Researcher: The target is carboxymuconolactone decarboxylase from Brevundimonas, with this sequence: MPDAERAGRGAAYMATLDPGLEGALRKGMAPIAPDFADMMVEFGYGEMMSRPGLDPKSRQMVTLGALAALGHPVDQLKGHINGALSVGVTPAEIVEALMQVALYAGFPAATNALRVAKRVFADRGVSPLPATGEL

The starting nanobody, numbered sequentially along its chain, is: QVQLQESGGGVVGPGGSLRLACAFSGRTSNIWLMAWFRQTPGEERDFVAAILWSIGKASYGDFVEGRFTITRDNAKNTVNLQMNFLKPEDTADYYCAAFVSGGPDEPSDYWGQGTQVTVSS

Structure prediction before any mutation:
């Protein structure tokens, strides 16, 4: 696949997650590794995430599980929880994915990830729990 | 297979408006994103606007600066790009694209033939 088409597809994909995502990435990498930003946009988003074998919501769920299990990339986890909401993953689905992490990476990793999600939900004004009276 | 056809291009003066339309058909159930791109000769295609098909959420490239609006009509399988306050820099071929999630043996995207927008001083 030509790099120019991957760049365009990557830009479109990133915009669906967070309209400022590509700009922030390129600005952050420009003084140290501008080619790395190109790689992330073109290969990461334009090729890997855009592969037609898995739907975009499912791809976000895999991403959340991986980041939660690593634990260290808290900013990336926060950003991708936001991105998951943007592509239609519900708060309840996010909680389910993060809870499942406990089975393979331990309760501390899952608990820390759930706390990050709680902050994102508060900032977005959403909840993973049913409204009063729906139970 | 998804077929796309753009329309609505033309020539306008600076500050003018145009409305582009993209009609799409075929196996459309796996489309998750509809998008507009533009290309000038000798340059790469630039992302202009996209709309998540399931929830109707729009996203835009930075250079749009609030001047363009992407909308959808699910009943007609069309996507529109309203372009206002056009500048000479907006002169390009505009392409509609459908991004799909139909399986590992399907291409990731389909493209229309493009429609020319010319903003002349």

Modeller: All structures and binding effects here are computed, not measured.

Researcher: Is Ser108Pro, in the binder's CDR3 loop, likely to harm binding?

Modeller: Yes, the predicted harm is large. Ser108 rests against target Pro52, whereas the proline variant has no reliable placement on the target. Proline removes a hydroxyl and restricts the backbone, which may not suit the loop as it stands.

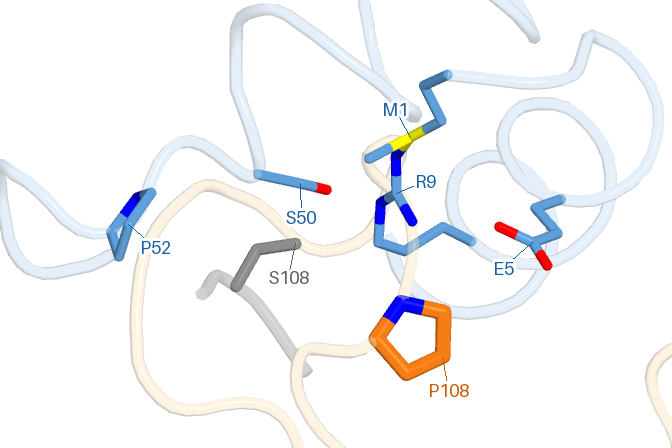
Ser108Pro overlaid on the earlier pose near target Arg9, Ser50 and Pro52, with the old side chain gray, the new one orange and target residues blue. Here and below, any dashes link polar atoms that lie close in one sampled model; the text follows the consensus of the predictions, so the two can differ.

Researcher: Will the target be bound less tightly after Leu33Val in CDR1?

Modeller: Yes, much less tightly, by prediction. Leu33 lies against target Thr16, and with valine no convincing complex emerges. Valine is also hydrophobic, but it is shorter and branches closer to the backbone, so it may fit that surface poorly.

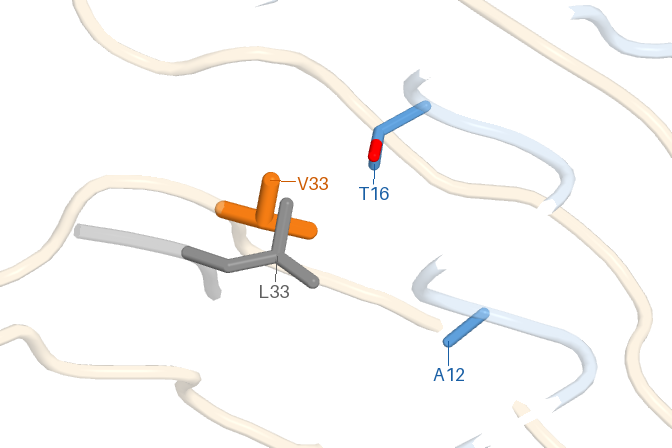
Leu33Val beside target Ala12 and Thr16.

Researcher: If we swap in Trp32Val+Gly102Trp+Ser108Asn+Asp109Gln, does the binder hold on any differently?

Modeller: Yes, it is expected to lose much of its hold. In CDR1, Trp32 covers target Tyr13 and Pro56. In CDR3, Gly102 grazes target Pro52, Ser108 sits against it, and Asp109 forms a salt bridge with target Arg9. The variant cannot be placed with confidence, and no single substitution can be blamed.

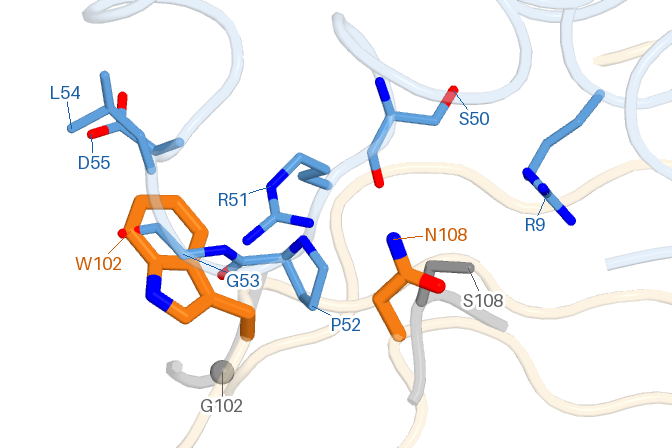
Gly102Trp+Ser108Asn overlaid on the earlier pose near target Arg9, Pro52 and Asp55.

Researcher: Is Leu52Ile+Ser101Tyr+Gly103Leu+Pro104Leu likely to be harmful?

Modeller: Yes, binding is predicted to weaken. In CDR2, Ile52 keeps leucine's contacts with target Thr16 and Val87. In CDR3, Tyr101 adds target Pro52 and Pro56 to serine's contact with Asp55, and Leu104 meets target Gly53 more fully than proline does. However, Leu103 loses glycine's backbone hydrogen bond to target Pro52. The added packing may not repay that loss.

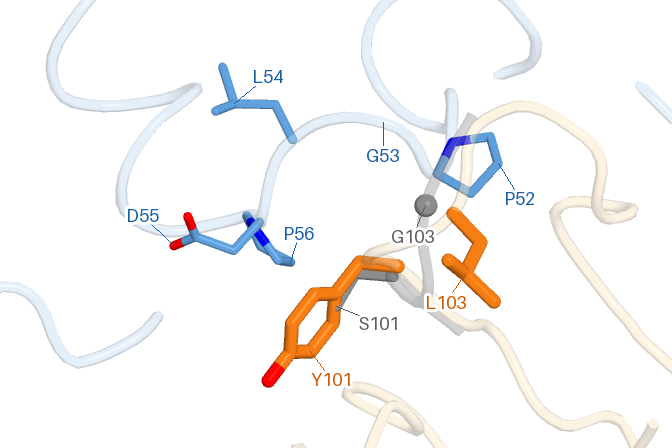
Ser101Tyr+Gly103Leu beside target Pro52, Asp55 and Pro56.

Researcher: Will Ser101Asn+Asp109Leu leave the target less tightly bound?

Modeller: Yes, far less tightly in the model. These substitutions replace the serine against target Asp55 and the aspartate paired with target Arg9. No dependable pose results, so the contacts cannot tell us which change matters.

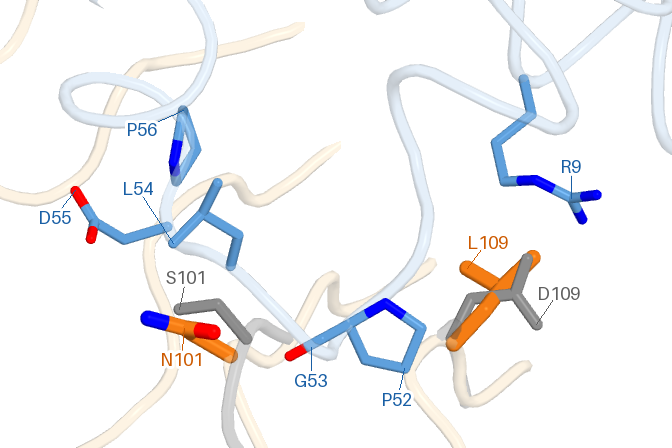
Ser101Asn+Asp109Leu overlaid on the earlier pose near target Arg9 and Asp55.

Researcher: Does Val100Thr, in CDR3, change the binder's hold?

Modeller: Yes, the computed hold is weaker. Threonine has roughly valine's shape, with a hydroxyl in place of a methyl group. Both only brush target Pro52, so the contacts do not explain the loss.

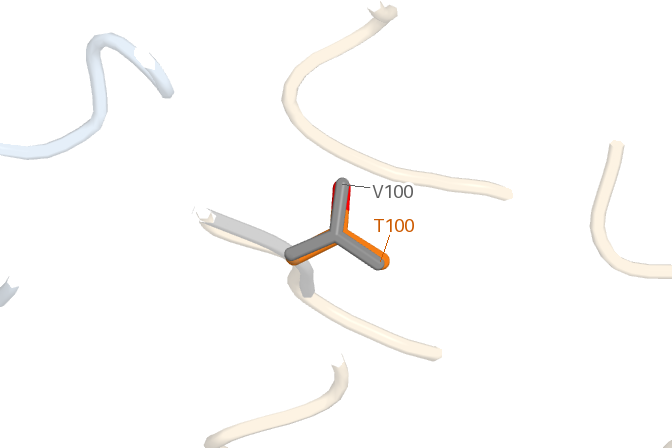
Val100Thr, with no target residue close enough to be drawn.

Researcher: Is Ser59Thr, in CDR2, likely to hurt binding?

Modeller: Yes, it is predicted to hurt. Threonine keeps serine's packing against target Ala15 and the hydrogen bond to its backbone, and also reaches target Thr16. Nothing there explains the decline, but it shows that an added contact need not improve a design.

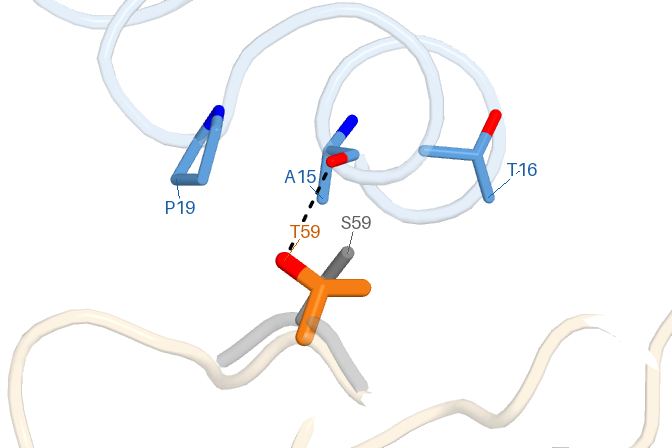
Ser59Thr beside target Ala15, Thr16 and Pro19.

Researcher: Will binding be looser after Ser101Ala+Asp109Tyr?

Modeller: Yes, it is expected to be much looser. Alanine removes the hydroxyl near target Asp55, and tyrosine puts a bulky neutral ring where aspartate pairs with target Arg9. The variant's placement is uncertain, and the two effects cannot be separated.

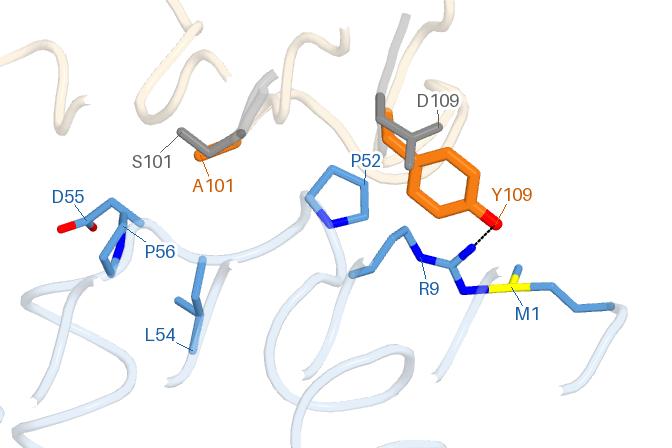
Ser101Ala+Asp109Tyr near target Arg9, Pro52 and Asp55.

Researcher: With Ser108Leu swapped in, does the binder hold on differently?

Modeller: Yes, its predicted hold falls sharply. The small serine fits against target Pro52, while leucine yields no trustworthy pose. A large, branched side chain may be hard to accommodate here.

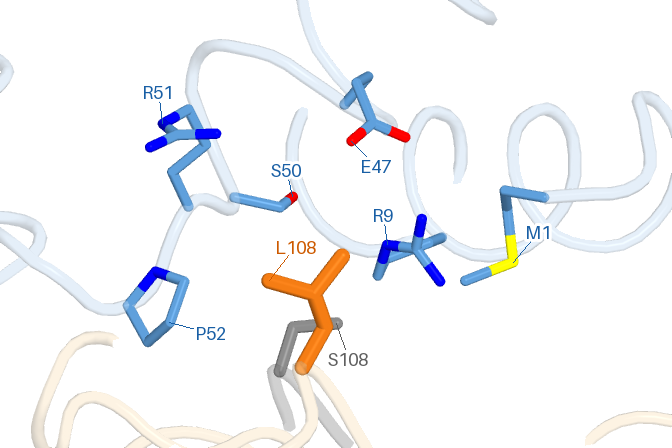
Ser108Leu near target Arg9, Ser50 and Pro52.

Researcher: Is Leu33Trp likely to damage binding?

Modeller: Yes, severely, according to the prediction. Leucine's contact with target Thr16 gives way to a complex too uncertain to interpret. Since smaller valine and larger tryptophan both fare badly, I infer that this spot prefers leucine's size and shape.

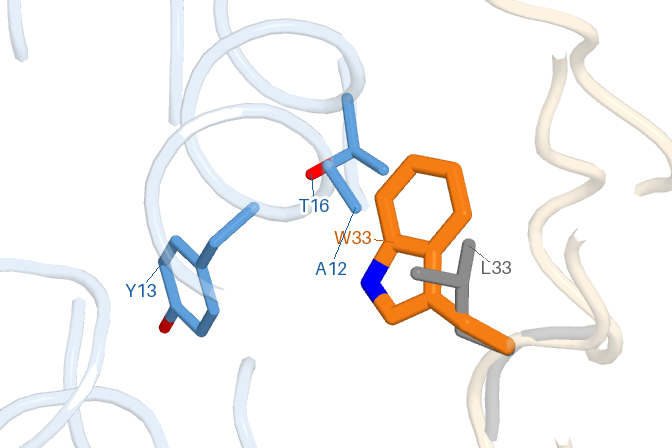
Leu33Trp overlaid on the earlier pose near target Ala12, Tyr13 and Thr16.

Researcher: Will the target be bound less tightly after Asp109Ser?

Modeller: No, it is predicted to be bound more tightly, and this replaces the starting nanobody as the best design so far. The salt bridge disappears, leaving Ser109 only skimming target Glu5 and Arg9. Meanwhile, binder Ser108 leaves target Pro52, settles against Arg9 and hydrogen-bonds to the backbone of target Ser50, while binder Glu106 takes up contact with Pro52. This rearrangement may be worth more than the salt bridge, whose charges must shed water to pair.

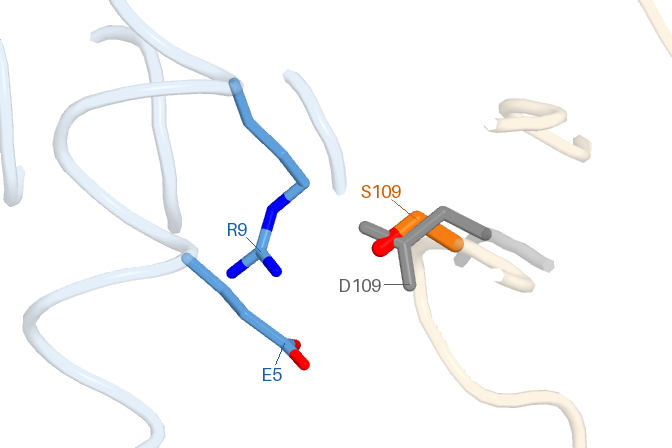
Asp109Ser beside target Glu5 and Arg9.

Researcher: If we add Ser59Ala+Phe99His+Gly103Tyr+Pro104Ile to that design, does its hold change?

Modeller: Yes, the modelled hold is far weaker. Ala59 touches target Ala15 and Thr16 but lacks serine's hydrogen bond. In CDR3, His99 keeps phenylalanine's contact with target Arg9 but loses Ala12. Tyr103 preserves the backbone bond to target Pro52, and Ile104, like proline, makes only glancing contact around target Gly53. Elsewhere, binder Ser101 and Glu106 come away from target Asp55 and Pro52. CDR3 may sit less well, though no one substitution is isolated as the cause.

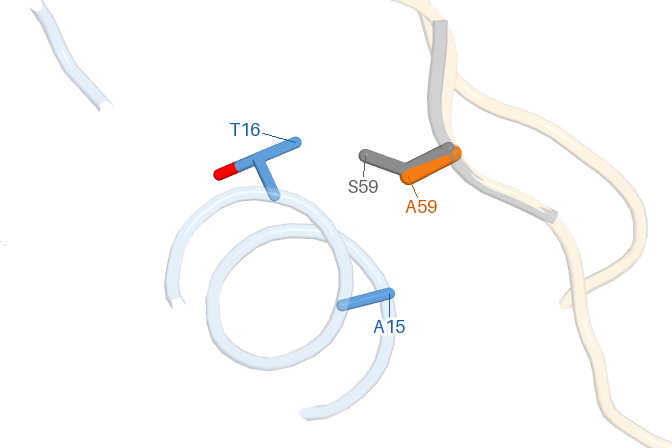
Ser59Ala beside target Ala15 and Thr16.

Researcher: Is Ser101Ala+Ser108Tyr likely to be harmful?

Modeller: Yes, the prediction is much worse than for the best design so far. There, Ser101 meets target Asp55, and Ser108 nestles against target Arg9 and Ser50, bonding to the latter's backbone. The variant has no credible placement. Tyrosine may be too bulky at 108, as leucine seems to be, but Ser101Ala could also contribute.

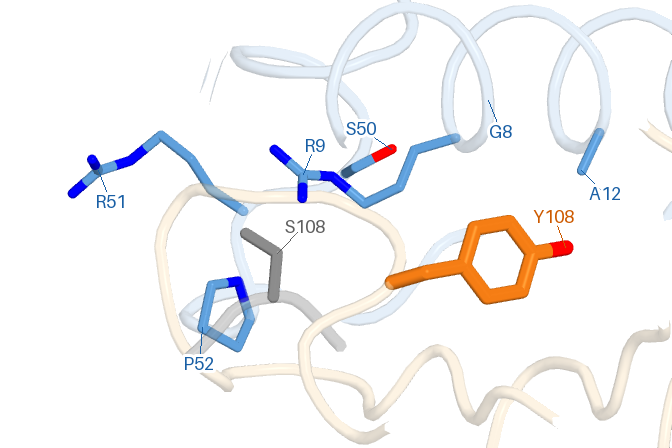
Ser108Tyr overlaid on the earlier pose near target Arg9, Ser50 and Pro52.

Researcher: Will Lys57Arg+Phe99Leu in the binder loosen its grip?

Modeller: No, the computed grip is tighter, so both join Asp109Ser in the best design so far. Going into this step, Lys57 in CDR2 only brushes target Thr16 and Ser86. Arginine hydrogen-bonds to the backbones of both and lies against Ser86. Leu99 keeps the contact with target Arg9 but gives up Ala12, which binder Leu33 picks up. Arginine's broad guanidinium group can bridge backbone carbonyls, a plausible source of the gain, although Leu99 may share the credit.

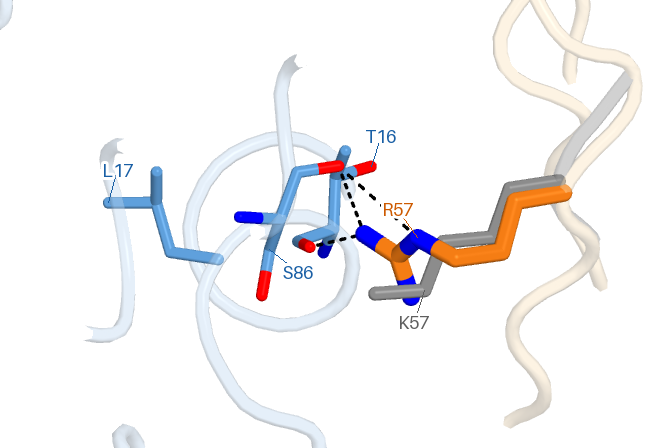
Binder Lys57Arg beside target Thr16, Leu17 and Ser86.

Researcher: Does swapping in Arg57Ile+Gly102Tyr alter the hold?

Modeller: Yes, a large loss is predicted. Ile57 has no side-chain donors for arginine's hydrogen bonds and scarcely reaches target Ser86, and binder Leu52 loses target Val87. Tyr102 keeps the backbone bond that Gly102 makes to target Pro52 in this design, and adds contact with target Asp55. The lost contacts point toward position 57, without proving it responsible.

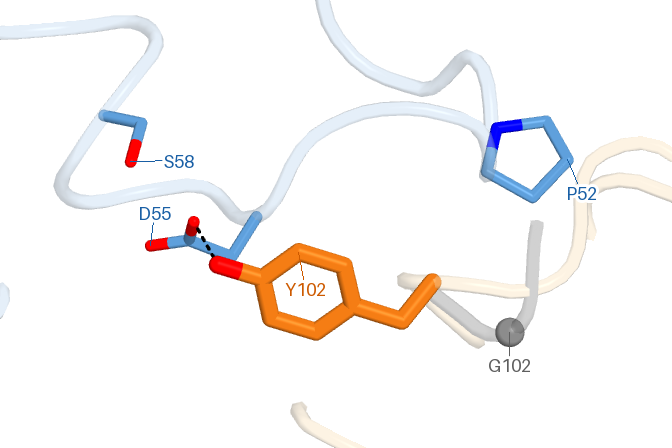
Gly102Tyr near target Pro52, Asp55 and Ser58.

Researcher: Is Ser59Val likely to harm binding?

Modeller: No, it is predicted to be about neutral, and the best design so far stays unchanged. Valine gives up the hydrogen bond to target Ala15 but sits against both Ala15 and Thr16, and binder Leu52 gains contact with Thr16. Nonpolar packing may roughly offset the lost bond.

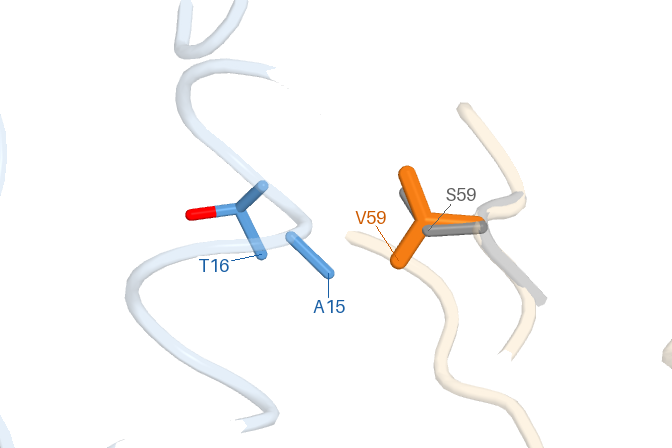
Ser59Val beside target Ala15 and Thr16.

Researcher: Will the target be bound less tightly after Ser54Asp+Ser59Val+Leu99Met+Ser108Pro?

Modeller: No, more tightly by prediction, and all four are kept. In CDR2, Ser54 has no steady partner, whereas Asp54 forms a salt bridge with the target's own Lys57. Val59 again trades a hydrogen bond for packing, and Met99 lies against target Arg9 as leucine does. Pro108 stays against target Arg9 and Ser50 but loses serine's hydrogen bond.

The new charge pair may drive the gain, but this step does not isolate it. Ser108Pro is very damaging alone in the starting design, so its effect seems to depend on context, perhaps on the loop's shift after Asp109Ser.

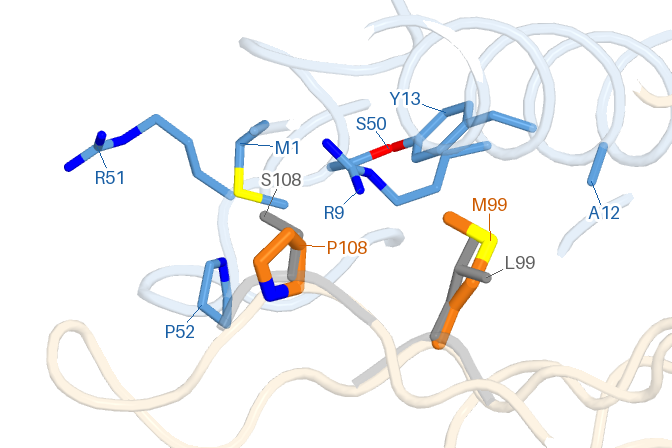
Leu99Met+Ser108Pro near target Arg9, Ala12, Ser50 and Pro52.

Researcher: Which design is best overall?

Modeller: The one carrying Ser54Asp+Lys57Arg+Ser59Val+Phe99Met+Ser108Pro+Asp109Ser. It is predicted to bind far better than the start, with a confidently modelled interface. Its sequence is: QVQLQESGGGVVGPGGSLRLACAFSGRTSNIWLMAWFRQTPGEERDFVAAILWDIGRAVYGDFVEGRFTITRDNAKNTVNLQMNFLKPEDTADYYCAAMVSGGPDEPPSYWGQGTQVTVSS

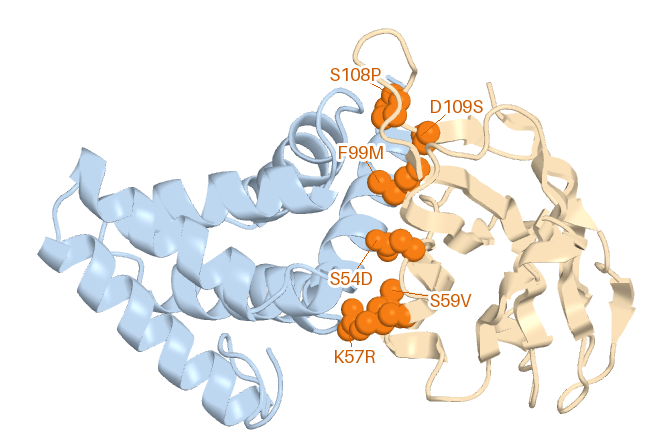
The final complex, with the target pale blue, the binder pale orange and side chains that differ from the start as orange spheres.

Researcher: What does this target want from a binder?

Modeller: The predictions favor a hydrophobic face against the target helix running through Gly8 to Thr16. Binder Trp32 meets target Tyr13 and Pro56, Leu33 meets Ala12 and Thr16, and Leu52 meets Thr16 and Val87. Framework Phe37 and Phe47 cover the helix's glycine and alanines. Around that face, the favored design has arginine at 57 bonding to the backbones of target Thr16 and Ser86, aspartate at 54 opposite target Lys57, and valine at 59, where serine does about as well.

In CDR3, they favor surrounding target Arg9 with a nonpolar side chain at 99, a compact one at 108 and serine at 109, which hydrogen-bonds to that arginine in the final design. Binder Ser101 stays against target Asp55, and Gly103 bonds to the backbone of target Pro52.

They argue against valine or tryptophan at binder position 33, bulk at 108, and threonine at 59 or 100. Designs with isoleucine at 57 or large residues at 101 to 104 also fare worse, though that evidence comes only from combined substitutions.